# Mutational analysis of a minibinder against a Hymenobacter DUF4177 protein

Target sequence: MKKFFVLAAVTLAATGSWAFYPKAAESTAYMMVIGNFTLNSFSADANVTTLLPNGQQSEQVVDVKIRSAEKITIGFVEVQKAALAKANDLAKSGWRIVSASPSTFTKTGTTYVNQTVYLLEKR

Starting binder sequence: SNEELKEAKEEVKDFIDYFRRYAKKYSADPEEKLKALDEVEKRLKKAKSVEEAYKLKVEAFIAVFGNQ

The target was a DUF4177 domain-containing protein from Hymenobacter, possibly represented by a single domain. Helix 1 of the 68-residue binder lay against target residues Arg67 to Thr73, where a loop runs into a helix. Binder helix 3 covered a hydrophobic patch formed by target Phe37, Leu39, Ile72, Phe76 and Tyr112, and reached the threonine-rich hairpin around target Gly109.

All structures and effects on binding described here were predicted by computation, and none was measured at the bench. Each step mutated the best design so far, termed the incumbent.

## 1. Positions 15 and 57

With leucine in place of Phe15 in helix 1 and valine in place of Lys57 in helix 3, the binder scored far below the starting design. Phe15 had rested on target Arg67, Ser68, Ala69 and Ile72, whereas Lys57 only grazed the target. The variant could not be placed reliably, and neither mutation could be singled out.

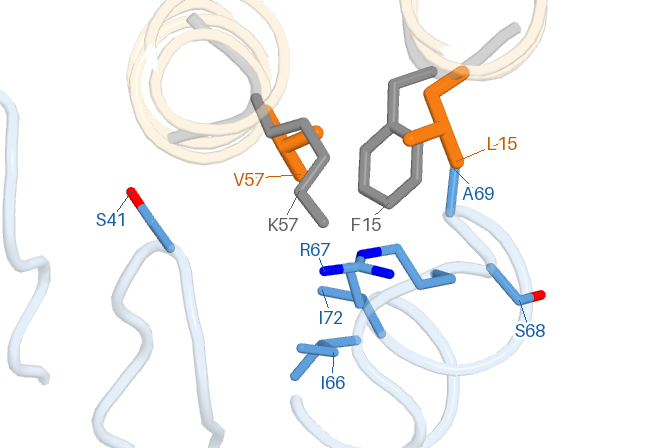
Leucine in place of Phe15 and valine in place of Lys57 near target Ser41 and Arg67, with old side chains gray, new ones orange and target residues blue. Each close-up shows one of several predicted models, with close polar atoms joined by dashes; the description keeps to bonds found in a majority of the models.

## 2. Positions 57 and 61

Glutamate in place of Lys57 and leucine in place of Phe61, both in helix 3, decreased predicted affinity sharply. No dependable binding mode emerged. Phe61 had spanned the hydrophobic patch, so losing its ring was a plausible cause, although the charge reversal may also have contributed.

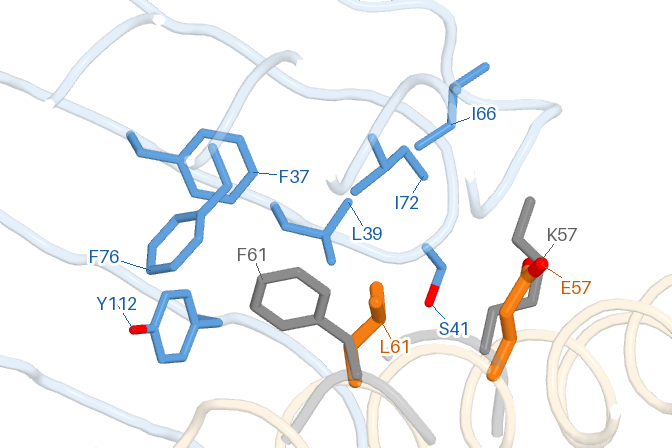
Leucine in place of Phe61 and glutamate in place of Lys57, overlaid on the earlier pose near target Phe37, Ile66 and Phe76.

## 3. Positions 18 and 59

Aspartate in place of Tyr18 (helix 1), with glycine in place of Glu59 (helix 3), was far inferior by the score. The tyrosine had touched target Ala69 and Glu70, and the glutamate target Gly109. The binder's position became uncertain, perhaps because aspartate repelled target Glu70 or glycine destabilized the helix.

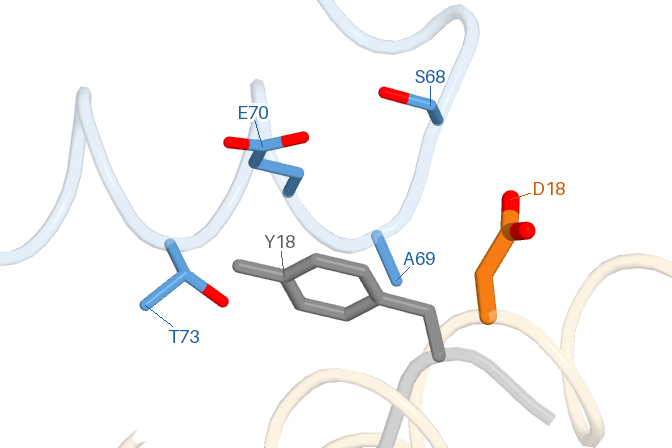
Aspartate in place of Tyr18, beside target Ala69 and Glu70.

## 4. Positions 15 and 65

Valine in place of Phe15 and histidine in place of Phe65, late in helix 3, caused a large decrease in predicted affinity. Valine reached only target Ala69. Histidine preserved a backbone hydrogen bond to target Tyr112 but gave up packing against Thr73 and Phe76. Both helices thus lost nonpolar contact, which probably explained the result.

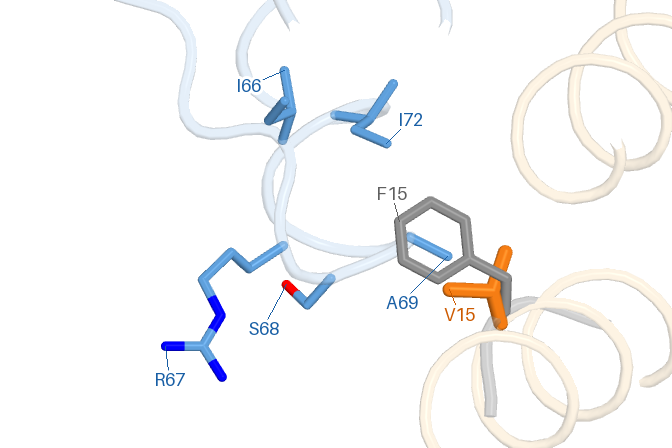
Valine in place of Phe15, facing target Arg67, Ala69 and Ile72.

## 5. Position 61

Proline in place of Phe61 scored below the incumbent. It still met target Leu39 and Ile72 but no longer Phe37, Phe76 or Tyr112, and new contacts from binder Phe19 and Val58 did not compensate. The patch apparently needed a larger side chain, and proline may also have strained the helix.

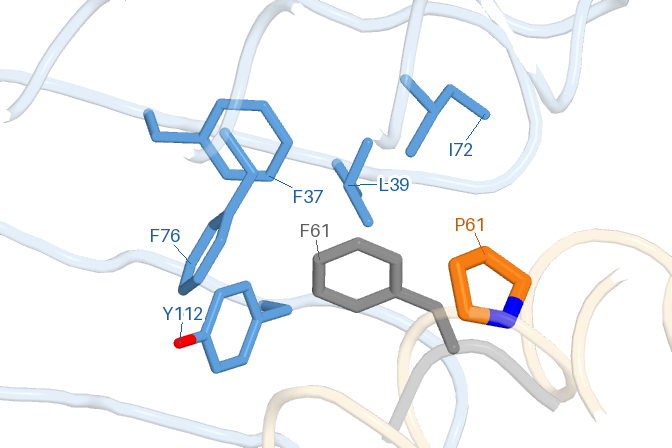
Proline in place of Phe61, among target Phe37, Leu39, Ile72, Phe76 and Tyr112.

## 6. Positions 58 and 62

Glutamate in place of Val58 and valine in place of Ile62 gave a design far inferior by the score. In helix 3, Val58 had contacted target Asn40, Thr110 and Thr111, and Ile62 target Thr106 and Tyr112. The modelled complex was unreliable, so burial of the new charge remained only a possible explanation.

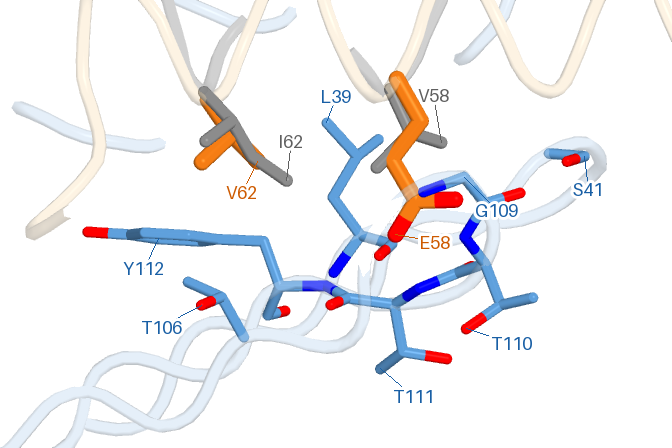
Glutamate in place of Val58 and valine in place of Ile62, superimposed on the earlier pose near target Thr106, Thr111 and Tyr112.

## 7. Positions 18 and 68

With valine in place of Tyr18 and tryptophan in place of the C-terminal Gln68, predicted affinity decreased. Valine still touched target Ala69 and Glu70, while tryptophan traded a backbone hydrogen bond to target Thr104 for contact with Phe76. Binder Arg21 gained a salt bridge to target Glu70, but binder Phe19 lost target Ala69. The losses seemingly outweighed the gains.

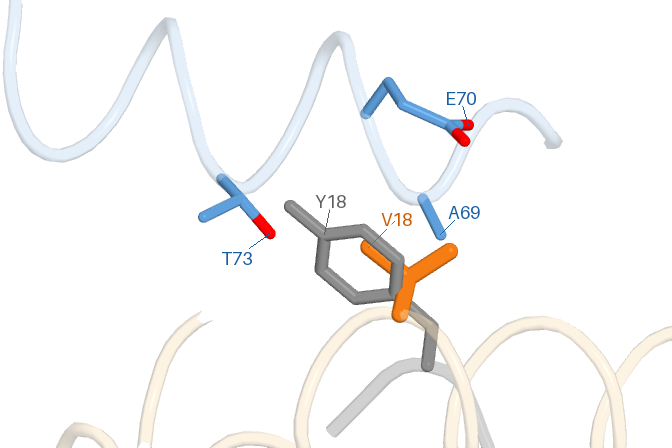
Valine in place of Tyr18, near target Ala69, Glu70 and Thr73.

## 8. Position 15

Histidine in place of Phe15 increased predicted affinity, and this variant became the incumbent. The new ring stayed against target Ser68 and Ala69, lost Ile72 and hydrogen-bonded to the backbone of Arg67. A polar ring probably suited this exposed loop backbone, offering a bond that phenylalanine, leucine and valine side chains cannot form.

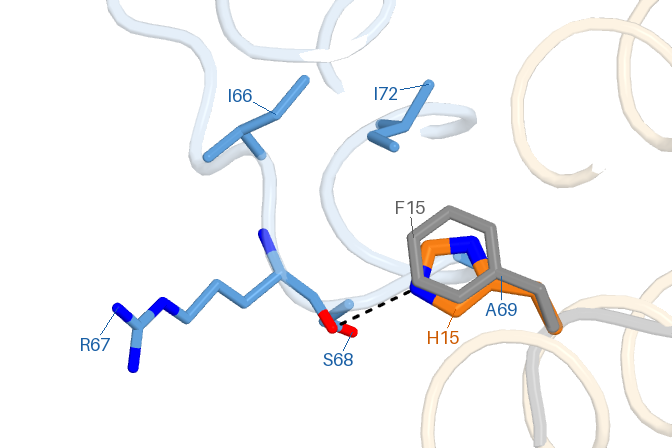
Histidine in place of Phe15, beside target Arg67, Ser68 and Ala69.

## 9. Positions 19 and 59

Tyrosine in place of Phe19 (helix 1) and aspartate in place of Glu59 together scored above the incumbent, and both were carried forward. Tyrosine maintained the contact with target Ala69. The shorter aspartate retained a hydrogen bond to the backbone of target Gly109 and shifted its packing to Thr108. It may have fitted the turn more closely, but the two contributions were not separated.

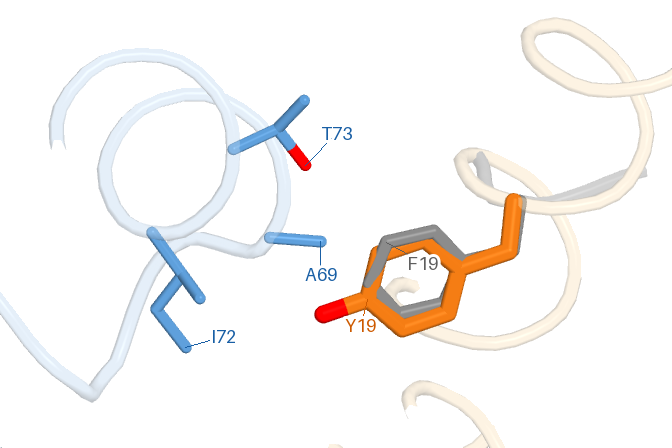
Tyrosine in place of Phe19, near target Ala69, Ile72 and Thr73.

## 10. Positions 19 and 58

Alanine in place of Tyr19, combined with tryptophan in place of Val58, greatly decreased predicted affinity. No convincing arrangement was found. Tryptophan may have been too bulky for the space beside target Asn40, Ser41 and Thr111, while alanine removed the ring that had met target Ala69.

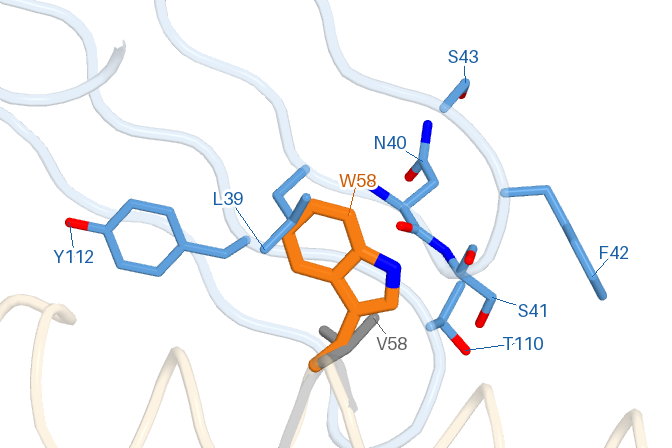
Tryptophan in place of Val58, overlaid on the earlier pose near target Asn40, Ser41 and Thr110.

## 11. Position 57

Methionine in place of Lys57 was inferior by the score. In the incumbent, lysine donated a hydrogen bond to the backbone of target Ile66, whereas methionine merely leaned on target Ser41. The bond from binder His15 to target Arg67 also disappeared, suggesting that the lysine's amine helped to position this loop.

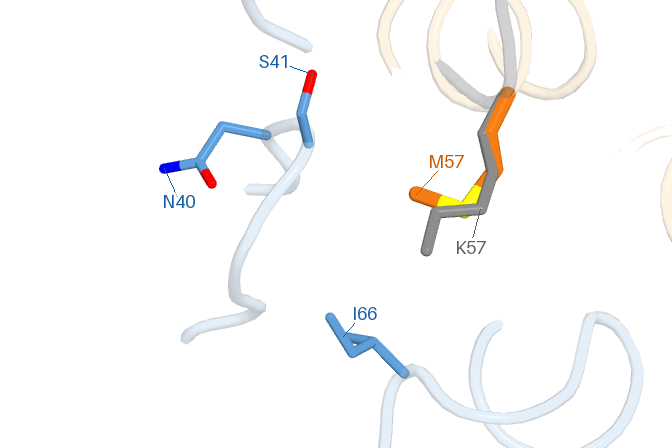
Methionine in place of Lys57, near target Asn40, Ser41 and Ile66.

## 12. Position 18

Phenylalanine in place of Tyr18 left predicted affinity essentially unchanged, and tyrosine was retained. The ring still covered target Ala69 and Glu70 and additionally touched Thr73, so the hydroxyl appeared dispensable.

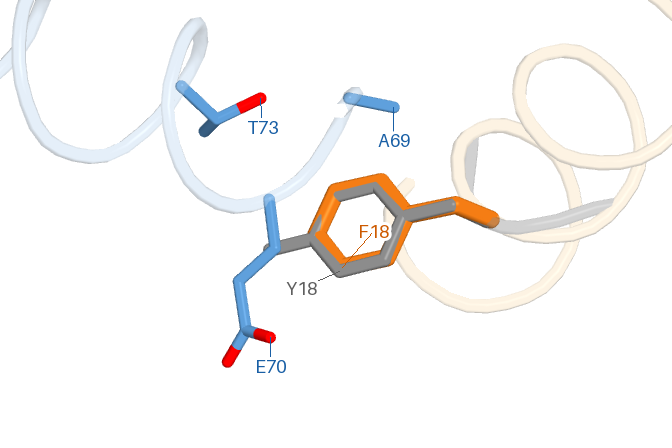
Phenylalanine in place of Tyr18, beside target Ala69, Glu70 and Thr73.

## 13. Positions 11 and 22

Isoleucine in place of Glu11 and phenylalanine in place of Tyr22, both in helix 1, scored below the incumbent. Their respective contacts with target Arg67 and Thr73 persisted, but the salt bridge to Arg67 was lost. The cost could equally have come from the missing hydroxyl or from placing a β-branched residue in a helix.

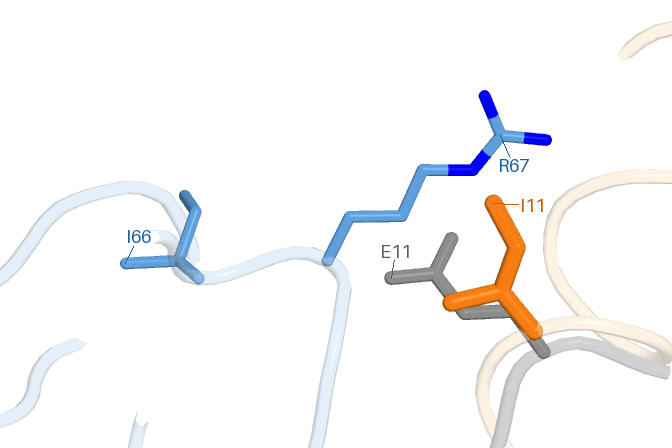
Isoleucine in place of Glu11, near target Ile66 and Arg67.

## 14. Positions 18 and 54

Tryptophan in place of Tyr18, with lysine in place of Tyr54 in helix 3, decreased predicted affinity. Tryptophan kept the existing contacts and added target Thr73, but lysine abandoned target Phe42, and binder Glu11 lost its salt bridge. The missing aromatic contact with Phe42 was one plausible cause.

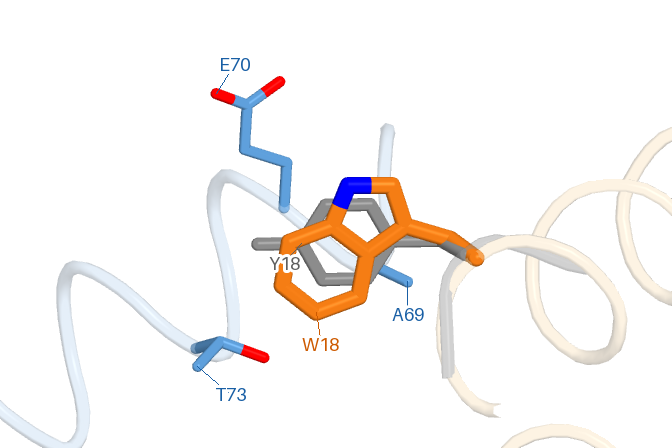
Tryptophan in place of Tyr18, facing target Ala69, Glu70 and Thr73.

## 15. Positions 11 and 55

Glutamine in place of both Glu11 and Lys55 (helix 3) scored about level with the incumbent and was not adopted. The glutamines still touched target Arg67 and Gly109, respectively. The salt bridge to Arg67 vanished without evident cost, which suggested that it contributed little.

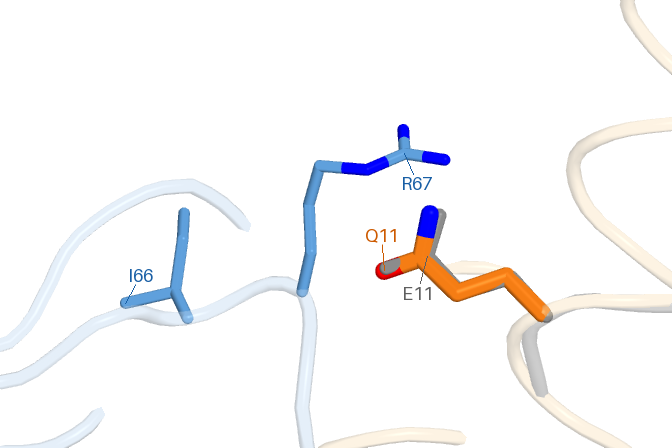
Glutamine in place of Glu11, beside target Ile66 and Arg67.

## 16. Positions 11 and 66

Leucine in place of Glu11 and arginine in place of Gly66, in the C-terminal loop, proved superior by the score, and both entered the incumbent. Leucine lay against target Arg67 without the salt bridge. Where glycine had hardly reached the target, arginine hydrogen-bonded to Thr106, and binder Gln68 gained contact with target Phe76 and a backbone bond to Tyr112. A better anchored tail may explain the gain, though leucine could have shared in it.

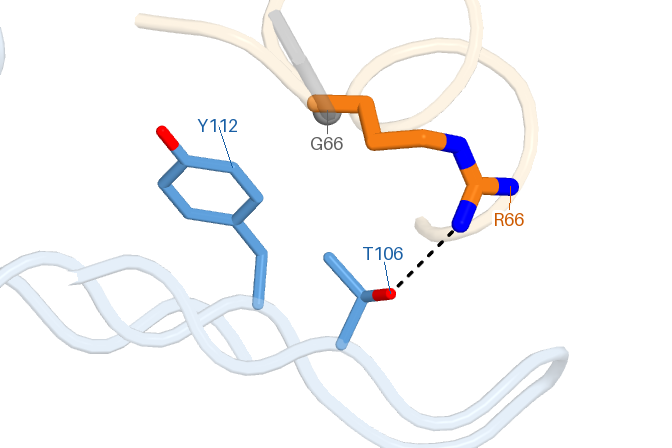
Arginine in place of Gly66, near target Thr106 and Tyr112.

## 17. Position 62

With asparagine in place of Ile62, predicted affinity decreased. Asparagine remained against target Thr106 and Tyr112 and added a hydrogen bond to the backbone of Thr111, while binder Asp59 lost target Thr108. The new bond probably did not repay the cost of desolvating an amide.

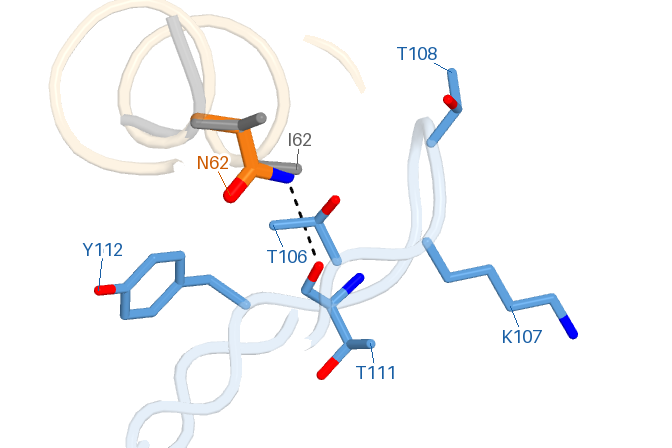
Asparagine in place of Ile62, among target Thr106, Thr111 and Tyr112.

## 18. Position 66

Leucine in place of Arg66 scored below the incumbent. The hydrogen bond to target Thr106 was lost, as were the backbone bonds from binder Gln68 to target Thr104 and Tyr112. This single mutation supported the inference that arginine helped to secure the tail.

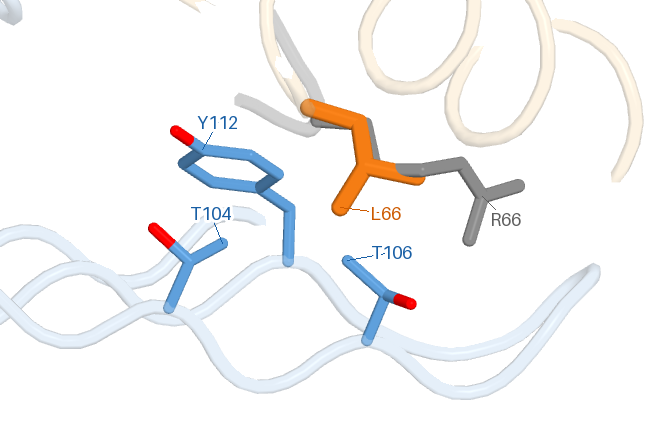
Leucine in place of Arg66, near target Thr104, Thr106 and Tyr112.

## The resulting design and the target's preferences

The best design came from step 16 and scored far above the start. It carried Leu11, His15, Tyr19, Asp59 and Arg66, and its interface was predicted with confidence.

Final binder sequence: SNEELKEAKELVKDHIDYYRRYAKKYSADPEEKLKALDEVEKRLKKAKSVEEAYKLKVDAFIAVFRNQ

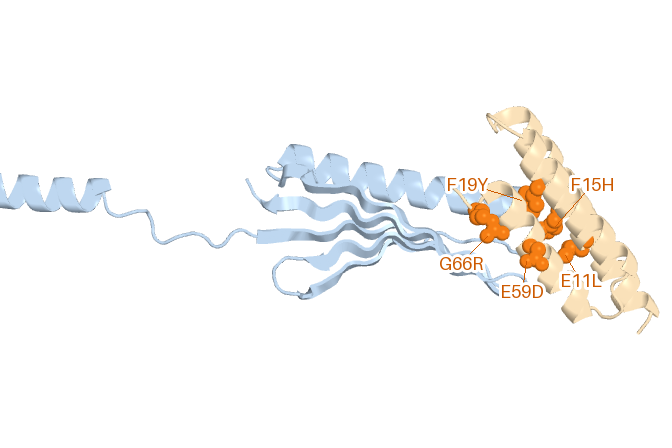
The final complex, with the target pale blue, the binder pale orange and side chains differing from the start as orange spheres.

The predictions favored a nonpolar core on binder helix 3: Phe61 across the hydrophobic patch, Ile62 against target Thr106 and Tyr112 and, judging from paired mutations, a compact Val58 and aromatic residues at 54 and 65. On helix 1, tyrosine and phenylalanine served about equally at position 18, and position 11 did not need a negative charge.

Around this core, they favored hydrogen bonds from binder His15, Lys57 and Asp59 to the target's loop backbones, and from Arg66 to target Thr106. Changes to avoid, by these predictions, were shrinking Phe61, making position 62 polar, replacing Lys57 or Arg66 with nonpolar residues and, less certainly, introducing charge or bulk at position 58.